Variants of a minibinder against a gamma-glutamylcyclotransferase family protein

The target is a gamma-glutamylcyclotransferase family protein from Rhizobiaceae.

Target sequence: MVEIVHVFAFGTLKKGFVLHQRGLAGAHYCGRAQTRKAYPMVIAGQWFAPMMFDEPGTGSIVSGELYELSGEMLSKLDRLESVGQPGHFRKRIELETASGNLADAFAYFKARRLAVPIYTGYLSTYDDDRFVPTERRS

Starting binder, the first template: MPDYDSMTPEERHKFIANIIDFLERLVAEDEEAIRIIQRGEEAEGRLTPKEIRQNMAVARDAYDYAEDPEQKRKLEAILARLARVLAAQ

Modelled complex:
């Protein structure tokens, strides 16, 4: 039984960013999209991670990419994104595609308390190159 | 720490407004966690003293660069609130 789900990539999972291959290799790219509501997104923490908080109506409209994947791929992505650890979760959100159509997809959120320290204000687009992936952490 | 010196005055003002909003929500979350714990209930978690001090440094840095008196007043209030939750460790 194949489950089909959608994921909104706004951070390191985006095409050309460091976790894209690990998280979304084999996923079907569905195009660019943006959130329908504003969300606060910052670069924060010891590893310069992009972090989005589940606080719709604050921050900016966040731009990113929409992907279609299997339930098995989603499970692997949950592990990559540390879902199950305190303050790490995914939630279905509303998007607007580049063609103006409405879509739903999972986005990976972090609790605000994990964002210590912040290095930016609220961003609409993630375009930072400082993220330190796990294998480069001491 | 943000590079405030690379920003125009307008960029700096907007950035500091975002810092203020972020920190107000952060400290409110920790104040609520304290209340939940005081009621004997399970809270998601508290800021550690290190995390609180890191955010005080962020607030202090923003205060030094803020030119808007209202932003300075908000940052002073945030610092006072952070000091209070630090003392509640």
């Amino acid at each position: 039984m194949v489950e089909i789900v959608h994921v909104f990539a706004f951070g390191t999972l985006k095409k050309g960013f460091v976790l894209h291959q690990r998280g979304l290799a084999g996923a079907h790219y569905c195009g660019r999209a943006q959130t329908r509501k504003a969300y606060p997104m910052v670069i924060a923490g010891q590893w310069f991670a992009p972090m989005m908080f589940d606080e719709p109506g604050t921050g900016s409209i966040v731009s990113g990419e929409l992907y279609e994947l299997s339930g098995e791929m989603l499970s692997k992505l949950d592990r990559l994104e540390s879902v199950g650890q305190p303050g790490h979760f995914r939630k279905r959100i509303e998007l607007e595609t580049a063609s103006g159509n409405l879509a739903d997809a999972f986005a990976y959120f972090k609790a605000r308390r994990l964002a210590v320290p912040i290095y930016t204000g609220y961003l609409s687009t993630y375009d930072d190159d400082r993220f330190v992936p796990t294998e480069r952490r001491s | 720490m943000p590079d405030y010196d690379s920003m125009t005055p307008e960029e700096r003002h907007k950035f500091i407004a975002n810092i203020i909003d972020f920190l107000e929500r952060l400290v409110a979350e920790d104040e609520e966690a304290i209340r939940i714990i005081q009621r004997g209930e399970e809270a998601e978690g508290r800021l550690t003293p290190k995390e609180i001090r890191q955010n005080m440094a962020v607030a202090r840095d923003a205060y030094d660069y803020a030119e808007d008196p209202e932003q300075k007043r908000k940052l002073e209030a945030i610092l006072a609130r952070l000091a209070r939750v630090l003392a509640a460790q």

Nothing here is measured; all structures and effects on binding are computed predictions.

Mutant 1. The edit is R to T at position 25, in the binder's first helix. R25 hydrogen-bonds to target T58 and lies against both T58 and the like-charged target R112. Checked in silico, the mutant looks like a downgrade and is set aside. It has no reliably modelled placement, so its contacts are unknown; threonine may be too short to reach T58.

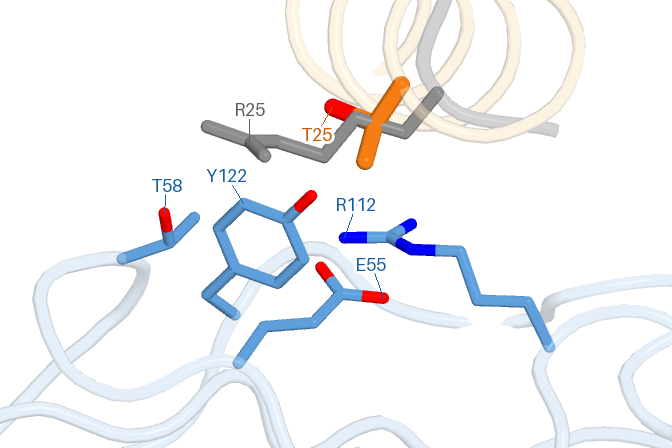
R to T at position 25, with the old side chain in gray, the new one in orange and target E55, T58, R112 and Y122 in blue. Here and below, any dashes link polar atoms that lie close in one sampled model; some don't hold up in repeat predictions, and the text doesn't count them.

Mutant 2. The edit is F to D at position 22, also in the first helix. F22 contacts target F53, R112, A115, I118 and Y122, and its backbone hydrogen-bonds to R112 and Y122. The mutant is predicted to be a far worse binder than the template. Its position on the target is uncertain, but a small, charged carboxylate is probably a poor substitute for a ring in these largely nonpolar surroundings.

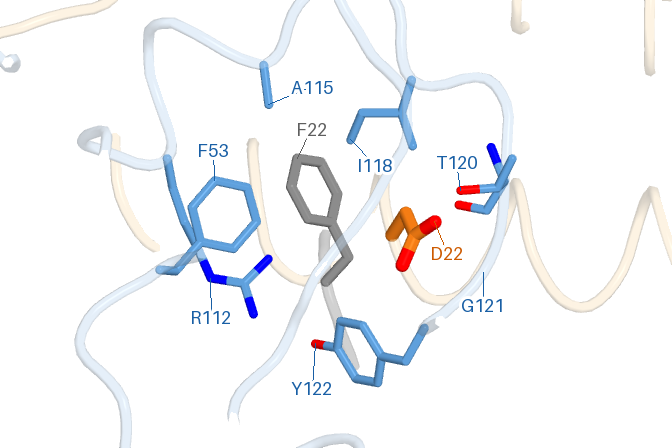
F to D at position 22, with target F53, R112, A115, I118 and Y122.

Mutant 3. The edit is R to M at position 25, replacing the arginine that touches target T58 and R112. Predicted binding is greatly weakened relative to the template. No dependable complex emerges. Methionine keeps much of arginine's length but lacks its charged, hydrogen-donating tip, which suggests that reach alone is insufficient.

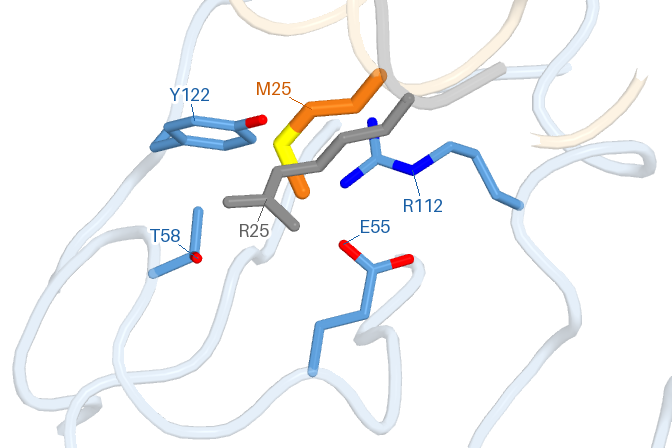
R to M at position 25, with target E55, T58, R112 and Y122.

Mutant 4. The edit is L to I at position 26, where the first-helix leucine rests against R112 and R113 in a target helix. The mutant is expected to bind less tightly than the template. Its contacts cannot be assigned with confidence. The two side chains are isomers, so shape may matter: isoleucine branches nearer the backbone and may fit less well against the arginines.

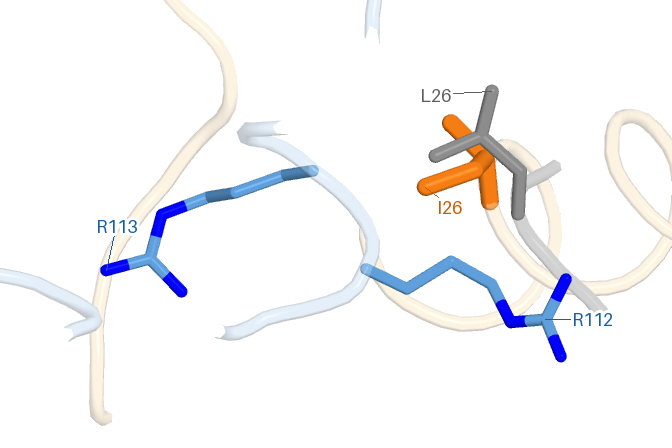
L to I at position 26, beside target R112 and R113.

Mutant 5. The edit is R to H at position 25, the hydrogen-bond partner of target T58. The modelled interaction loses strength against the template, and the binder's placement is unresolved. Histidine is shorter and stiffer than arginine and mostly neutral, so it may fail to bring a hydrogen-bond donor to the same spot.

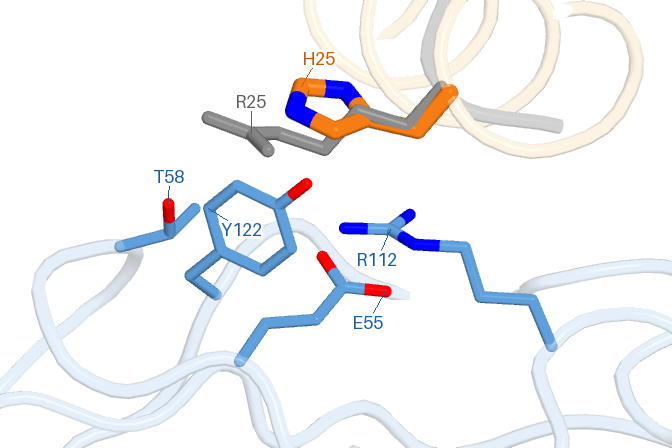
R to H at position 25, with target E55, T58, R112 and Y122.

Mutant 6. The edit is F to Y at position 22, adding a hydroxyl to the ring that sits among target F53, R112, A115, I118 and Y122. For this binder, the edit is predicted to hinder binding severely. No trustworthy bound arrangement is available to show why. The site may lack room for the hydroxyl, or bury it without a partner.

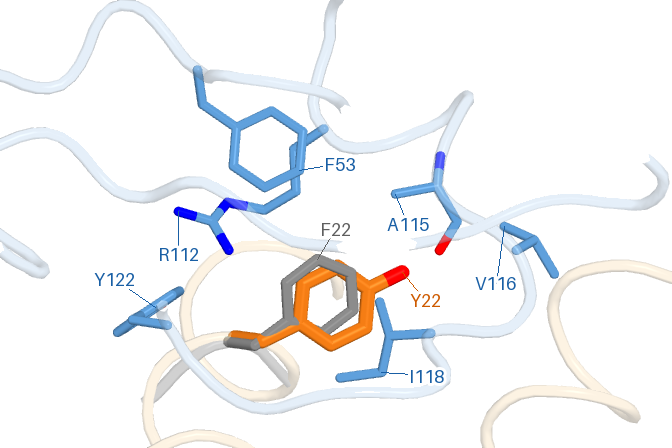
F to Y at position 22, with the mutant overlaid on the template's pose among target F53, R112, A115, V116, I118 and Y122.

Mutant 7. The edit is R to K at position 25, exchanging one basic residue for another beside target T58 and R112. Assessed computationally, it looks like a large upgrade, and the mutant becomes the template. K25 keeps the hydrogen bond to T58 and still lies against R112. The contacts change too little to explain the gain, though lysine's compact charged tip may fit beside R112 more easily than a second broad guanidinium group.

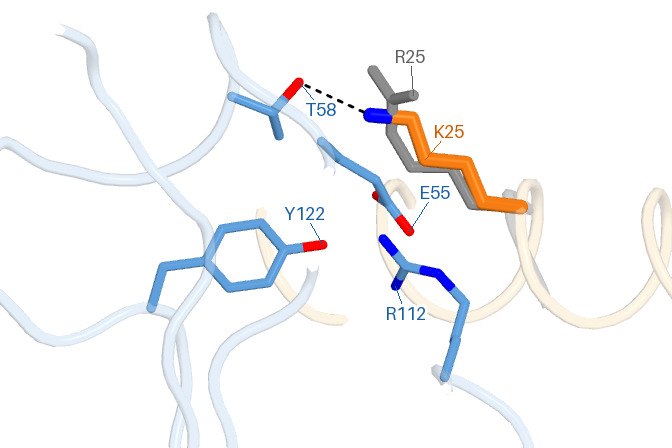
R to K at position 25, with target E55, T58, R112 and Y122.

Mutant 8. The edit is N to D at position 18, in the first helix. N18 lies against target loop residues G121 and Y122 and hydrogen-bonds to the Y122 backbone. The mutant is predicted to be a far better binder than the template and replaces it. D18 makes the same contacts, and its carboxylate may accept a stronger hydrogen bond than the amide does. Elsewhere, binder K25 loses its close like-charge approach to target R112, which could also help. However, binder F22 loses its backbone bond to R112, and binder D21 comes near the similarly acidic target E55.

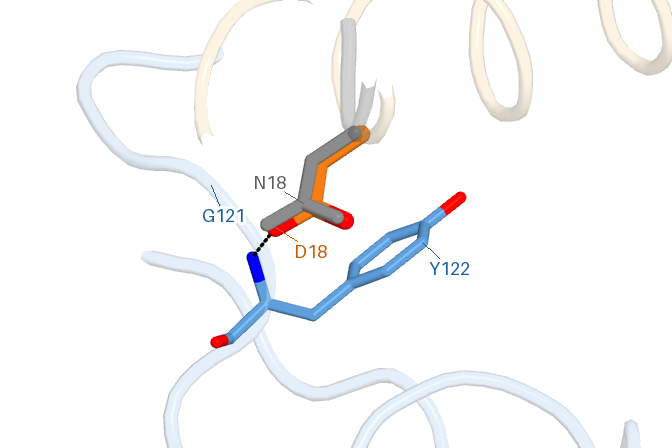
N to D at position 18, beside target G121 and Y122.

Mutant 9. The edit is K to H at position 25. In the current template, K25 forms a salt bridge with target E55, hydrogen-bonds to T58 and touches R112. Computed binding is weakened relative to the template, so lysine stays. H25 retains only the R112 contact, supporting the idea that a long, positively charged side chain is needed to engage E55 and T58.

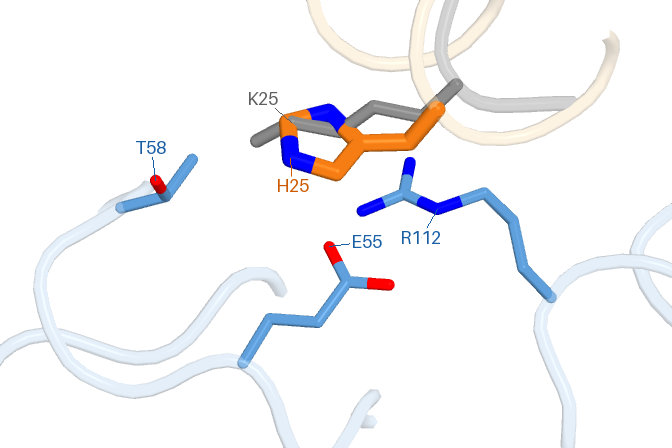
K to H at position 25, with target E55, T58 and R112.

Mutant 10. The edit is E to Y at position 29, where the first-helix glutamate lies against target R112 and forms a salt bridge with it. The mutant is predicted to bind less tightly than the template. Y29 instead touches and hydrogen-bonds to target R113, while binder K25 loses its salt bridge with target E55 and nears the charge of R112. The new hydrogen bond apparently does not repay the lost charge pairing.

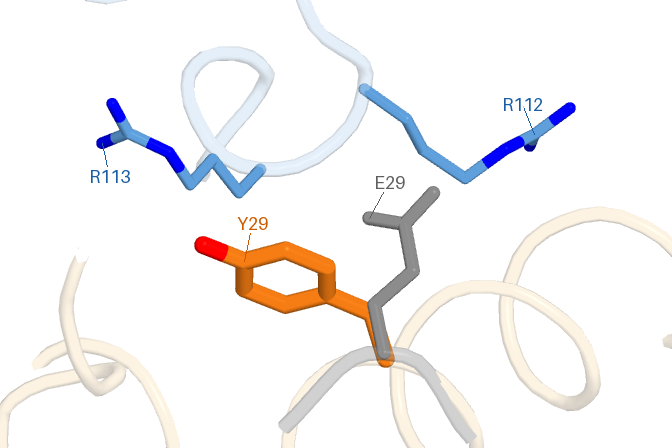
E to Y at position 29, beside target R112 and R113.

Mutant 11. The edits are F to N at position 15 and A to P at position 43. F15, in the first helix, covers target T120 and G121; A43, in a loop, has no lasting target contact. The modelled interaction gains strength over the template, and both edits are carried forward. N15 hydrogen-bonds to the G121 backbone, while P43 makes no stable contact. The binder's N terminus also engages: M1 forms a backbone-to-backbone hydrogen bond with target I118, and P2 rests on target Y119 and T120. Binder E44 loses a salt bridge with target R113. Removing the bulky ring may let the terminus approach, and proline may stiffen its loop, but neither edit can be credited separately.

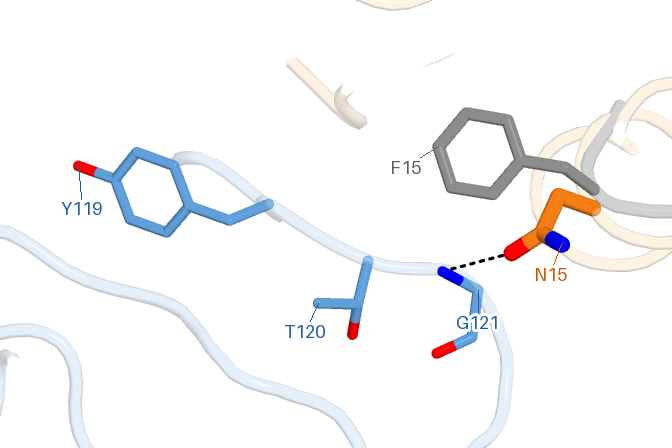
F to N at position 15, with target Y119, T120 and G121.

Mutant 12. The edit is F to I at position 22, whose ring contacts target F53, R112, A115, I118 and Y122. In this binder, the edit is expected to hinder binding and is not kept. I22 reaches only I118 and Y122, and binder E29 loses its salt bridge with R112. Nonpolar character alone seems inadequate; a flat ring probably spans the site better.

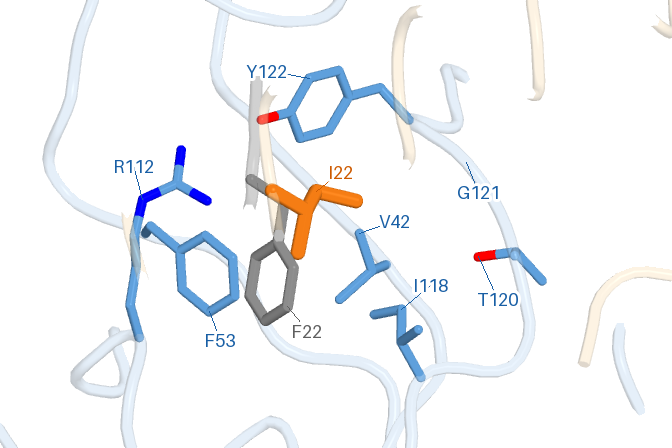
F to I at position 22, with target residues including F53, R112, I118 and Y122.

Mutant 13. The edit is D to N at position 3, in the binder's N-terminal loop, where aspartate only grazes target Y119. In silico, the exchange looks inconsequential, and the template stands. N3 is just as marginal a contact, so the charge here probably matters little.

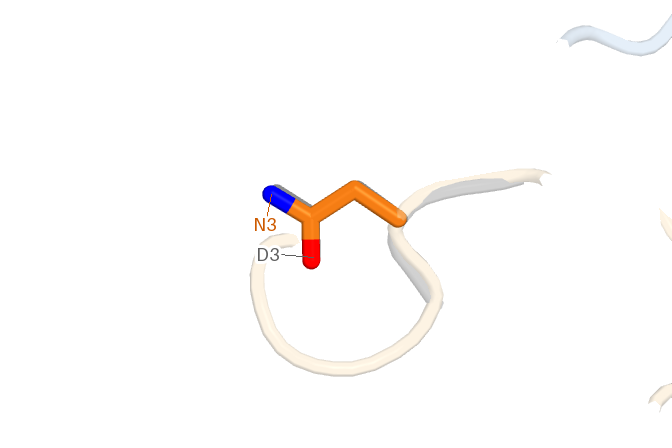
D to N at position 3, with no target residue near enough to draw.

Mutant 14. The edit is I to V at position 19, a first-helix residue resting against target I118. The mutant is predicted to be about as good a binder as the template, which is retained. V19 still meets I118, suggesting that this nonpolar contact tolerates a side chain one carbon smaller.

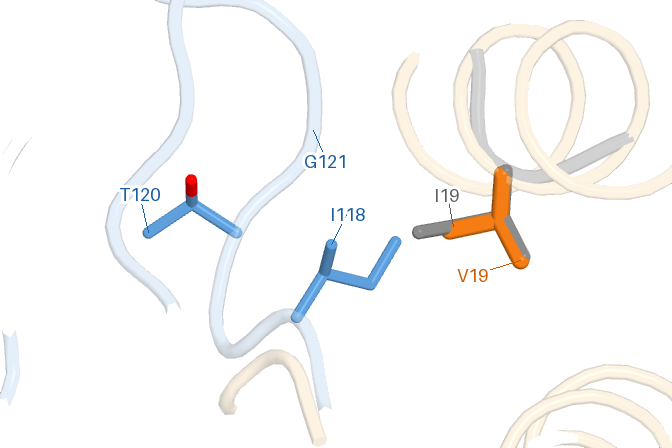
I to V at position 19, with target I118, T120 and G121.

Mutant 15. The edits are E to Q at position 51 and N to A at position 55, both in the second helix. E51 lies against target V116, which N55 only brushes. Predicted binding is essentially unchanged, and neither edit is adopted. Q51 keeps the V116 contact and adds a hydrogen bond to the target R113 backbone; A55 remains peripheral, and binder L26 now also touches V116. The added contacts may be worth little, or the edits may offset each other.

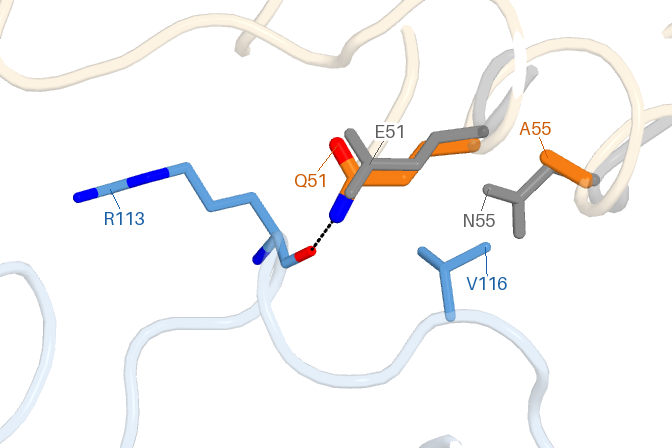
E to Q at position 51 and N to A at position 55, with target R113 and V116.

Mutant 16. The edit is K to A at position 50, a second-helix site without persistent target contact. The mutant is expected to bind about as tightly as the template and is not carried forward. A50 likewise makes no lasting contact, which probably explains the indifference.

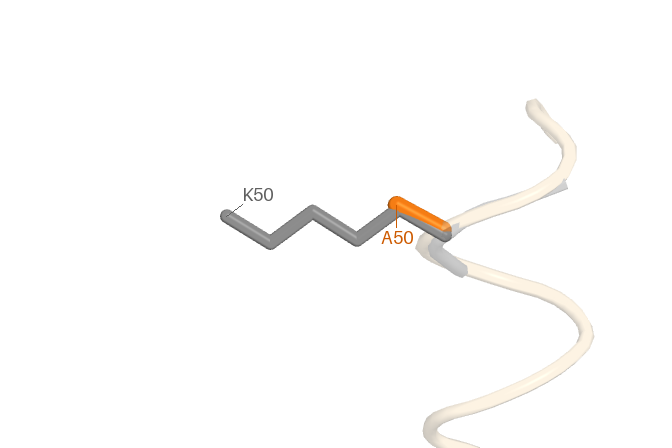
K to A at position 50, with no target residue close enough to show.

Mutant 17. The edit is K to L at position 14, where the first-helix lysine makes only glancing contact with target Y122. The computed interaction keeps roughly the strength of the template, which stays in place. L14 has no consistent target contact, so the original touch seems to contribute little.

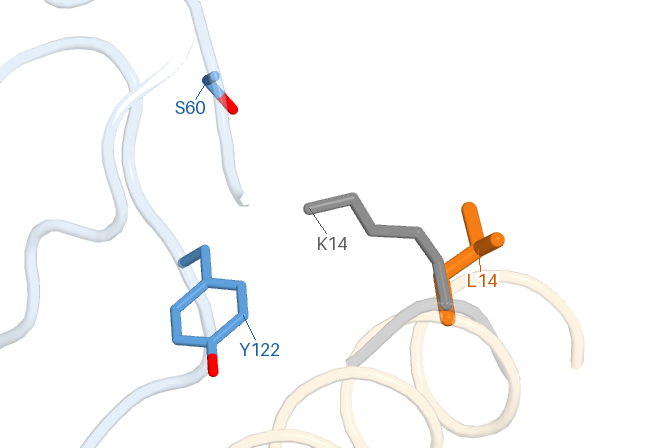
K to L at position 14, with target S60 and Y122.

Mutant 18. The edit is D to F at position 18. D18 contacts target G121 and Y122 and hydrogen-bonds to the Y122 backbone. For this binder, the edit is predicted to hinder binding greatly. F18 touches only Y122, and its ring cannot form that bond. The hydrogen bonds from binder N15 to target G121 and from binder D21 to Y122 also disappear, as does the contact of binder P2 with target Y119. The large ring probably disrupts the fit along this stretch of loop.

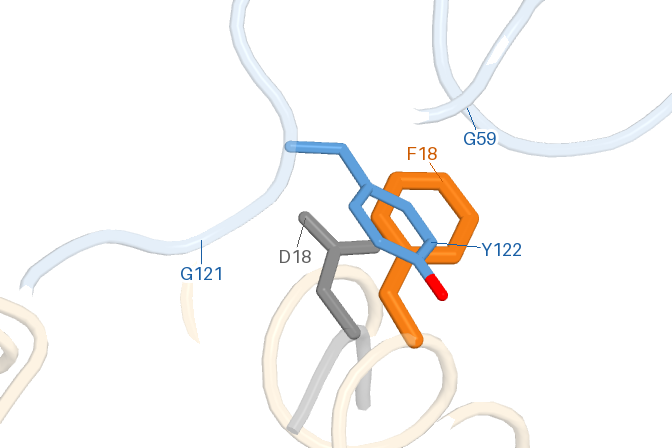
D to F at position 18, with target G59, G121 and Y122.

Mutant 19. The edits are F to H at position 22 and Q to L at position 54. F22 sits among target F53, R112, A115, I118 and Y122, while Q54, in the second helix, touches target V116. Checked in silico, the pair looks about even with the template and is not adopted. H22 contacts F53, R112 and I118, keeps the backbone bond to Y122, and adds hydrogen bonds to R112 and the A115 backbone. L54 still touches V116, but binder E29 loses its contact and salt bridge with R112. The polar ring's new bonds may balance the losses, although compensation by L54 cannot be excluded.

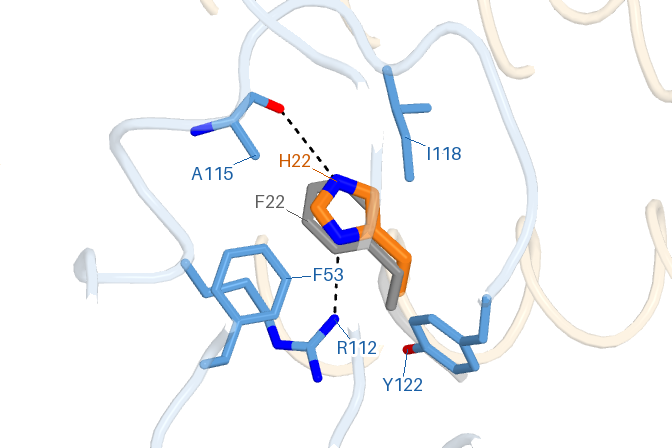
F to H at position 22, with target F53, R112, A115, I118 and Y122.

The best design overall is mutant 11, which is predicted to bind far better than the starting binder and has a confidently modelled interface. It carries F to N at position 15, N to D at position 18, R to K at position 25 and A to P at position 43.

Final sequence: MPDYDSMTPEERHKNIADIIDFLEKLVAEDEEAIRIIQRGEEPEGRLTPKEIRQNMAVARDAYDYAEDPEQKRKLEAILARLARVLAAQ

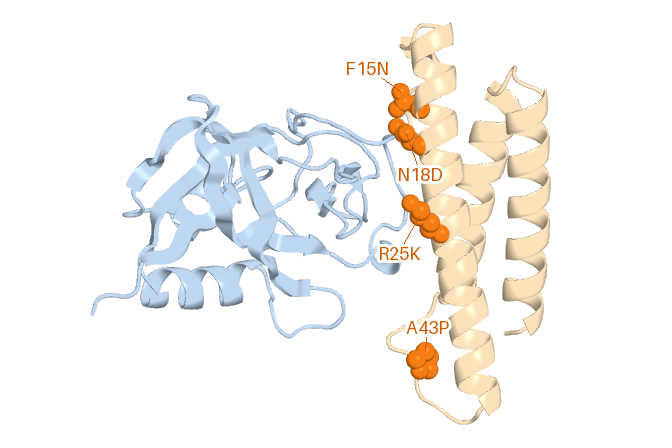
The whole final complex, with the target in pale blue, the binder in pale orange and side chains that differ from the start as orange spheres.

The predictions favor a binder whose first helix follows the target loop from A115 to Y122 and complements the charges of target E55 and R112. At binder position 22 they favor phenylalanine, with histidine tolerated in the company of L54; isoleucine fares worse, and aspartate and tyrosine far worse. At position 18 they strongly favor aspartate, a small acceptor for the target backbone, over asparagine or bulky phenylalanine. At position 25 they favor lysine, which reaches target E55 and T58, well above arginine, and they argue against threonine, histidine and especially methionine.

Around this core, the predictions prefer leucine to isoleucine at position 26, and a glutamate paired with target R112 to tyrosine at position 29. Position 19 accepts either isoleucine or valine against target I118, and asparagine at position 15 is favored together with proline at position 43. The edits tried at positions 3, 14, 50, 51 and 55 make little predicted difference. The changes to avoid are those that remove or enlarge the ring at position 22, crowd the hydrogen bonds to target G121 and Y122, or break the charge pairs with target E55 and R112 without adequate replacement.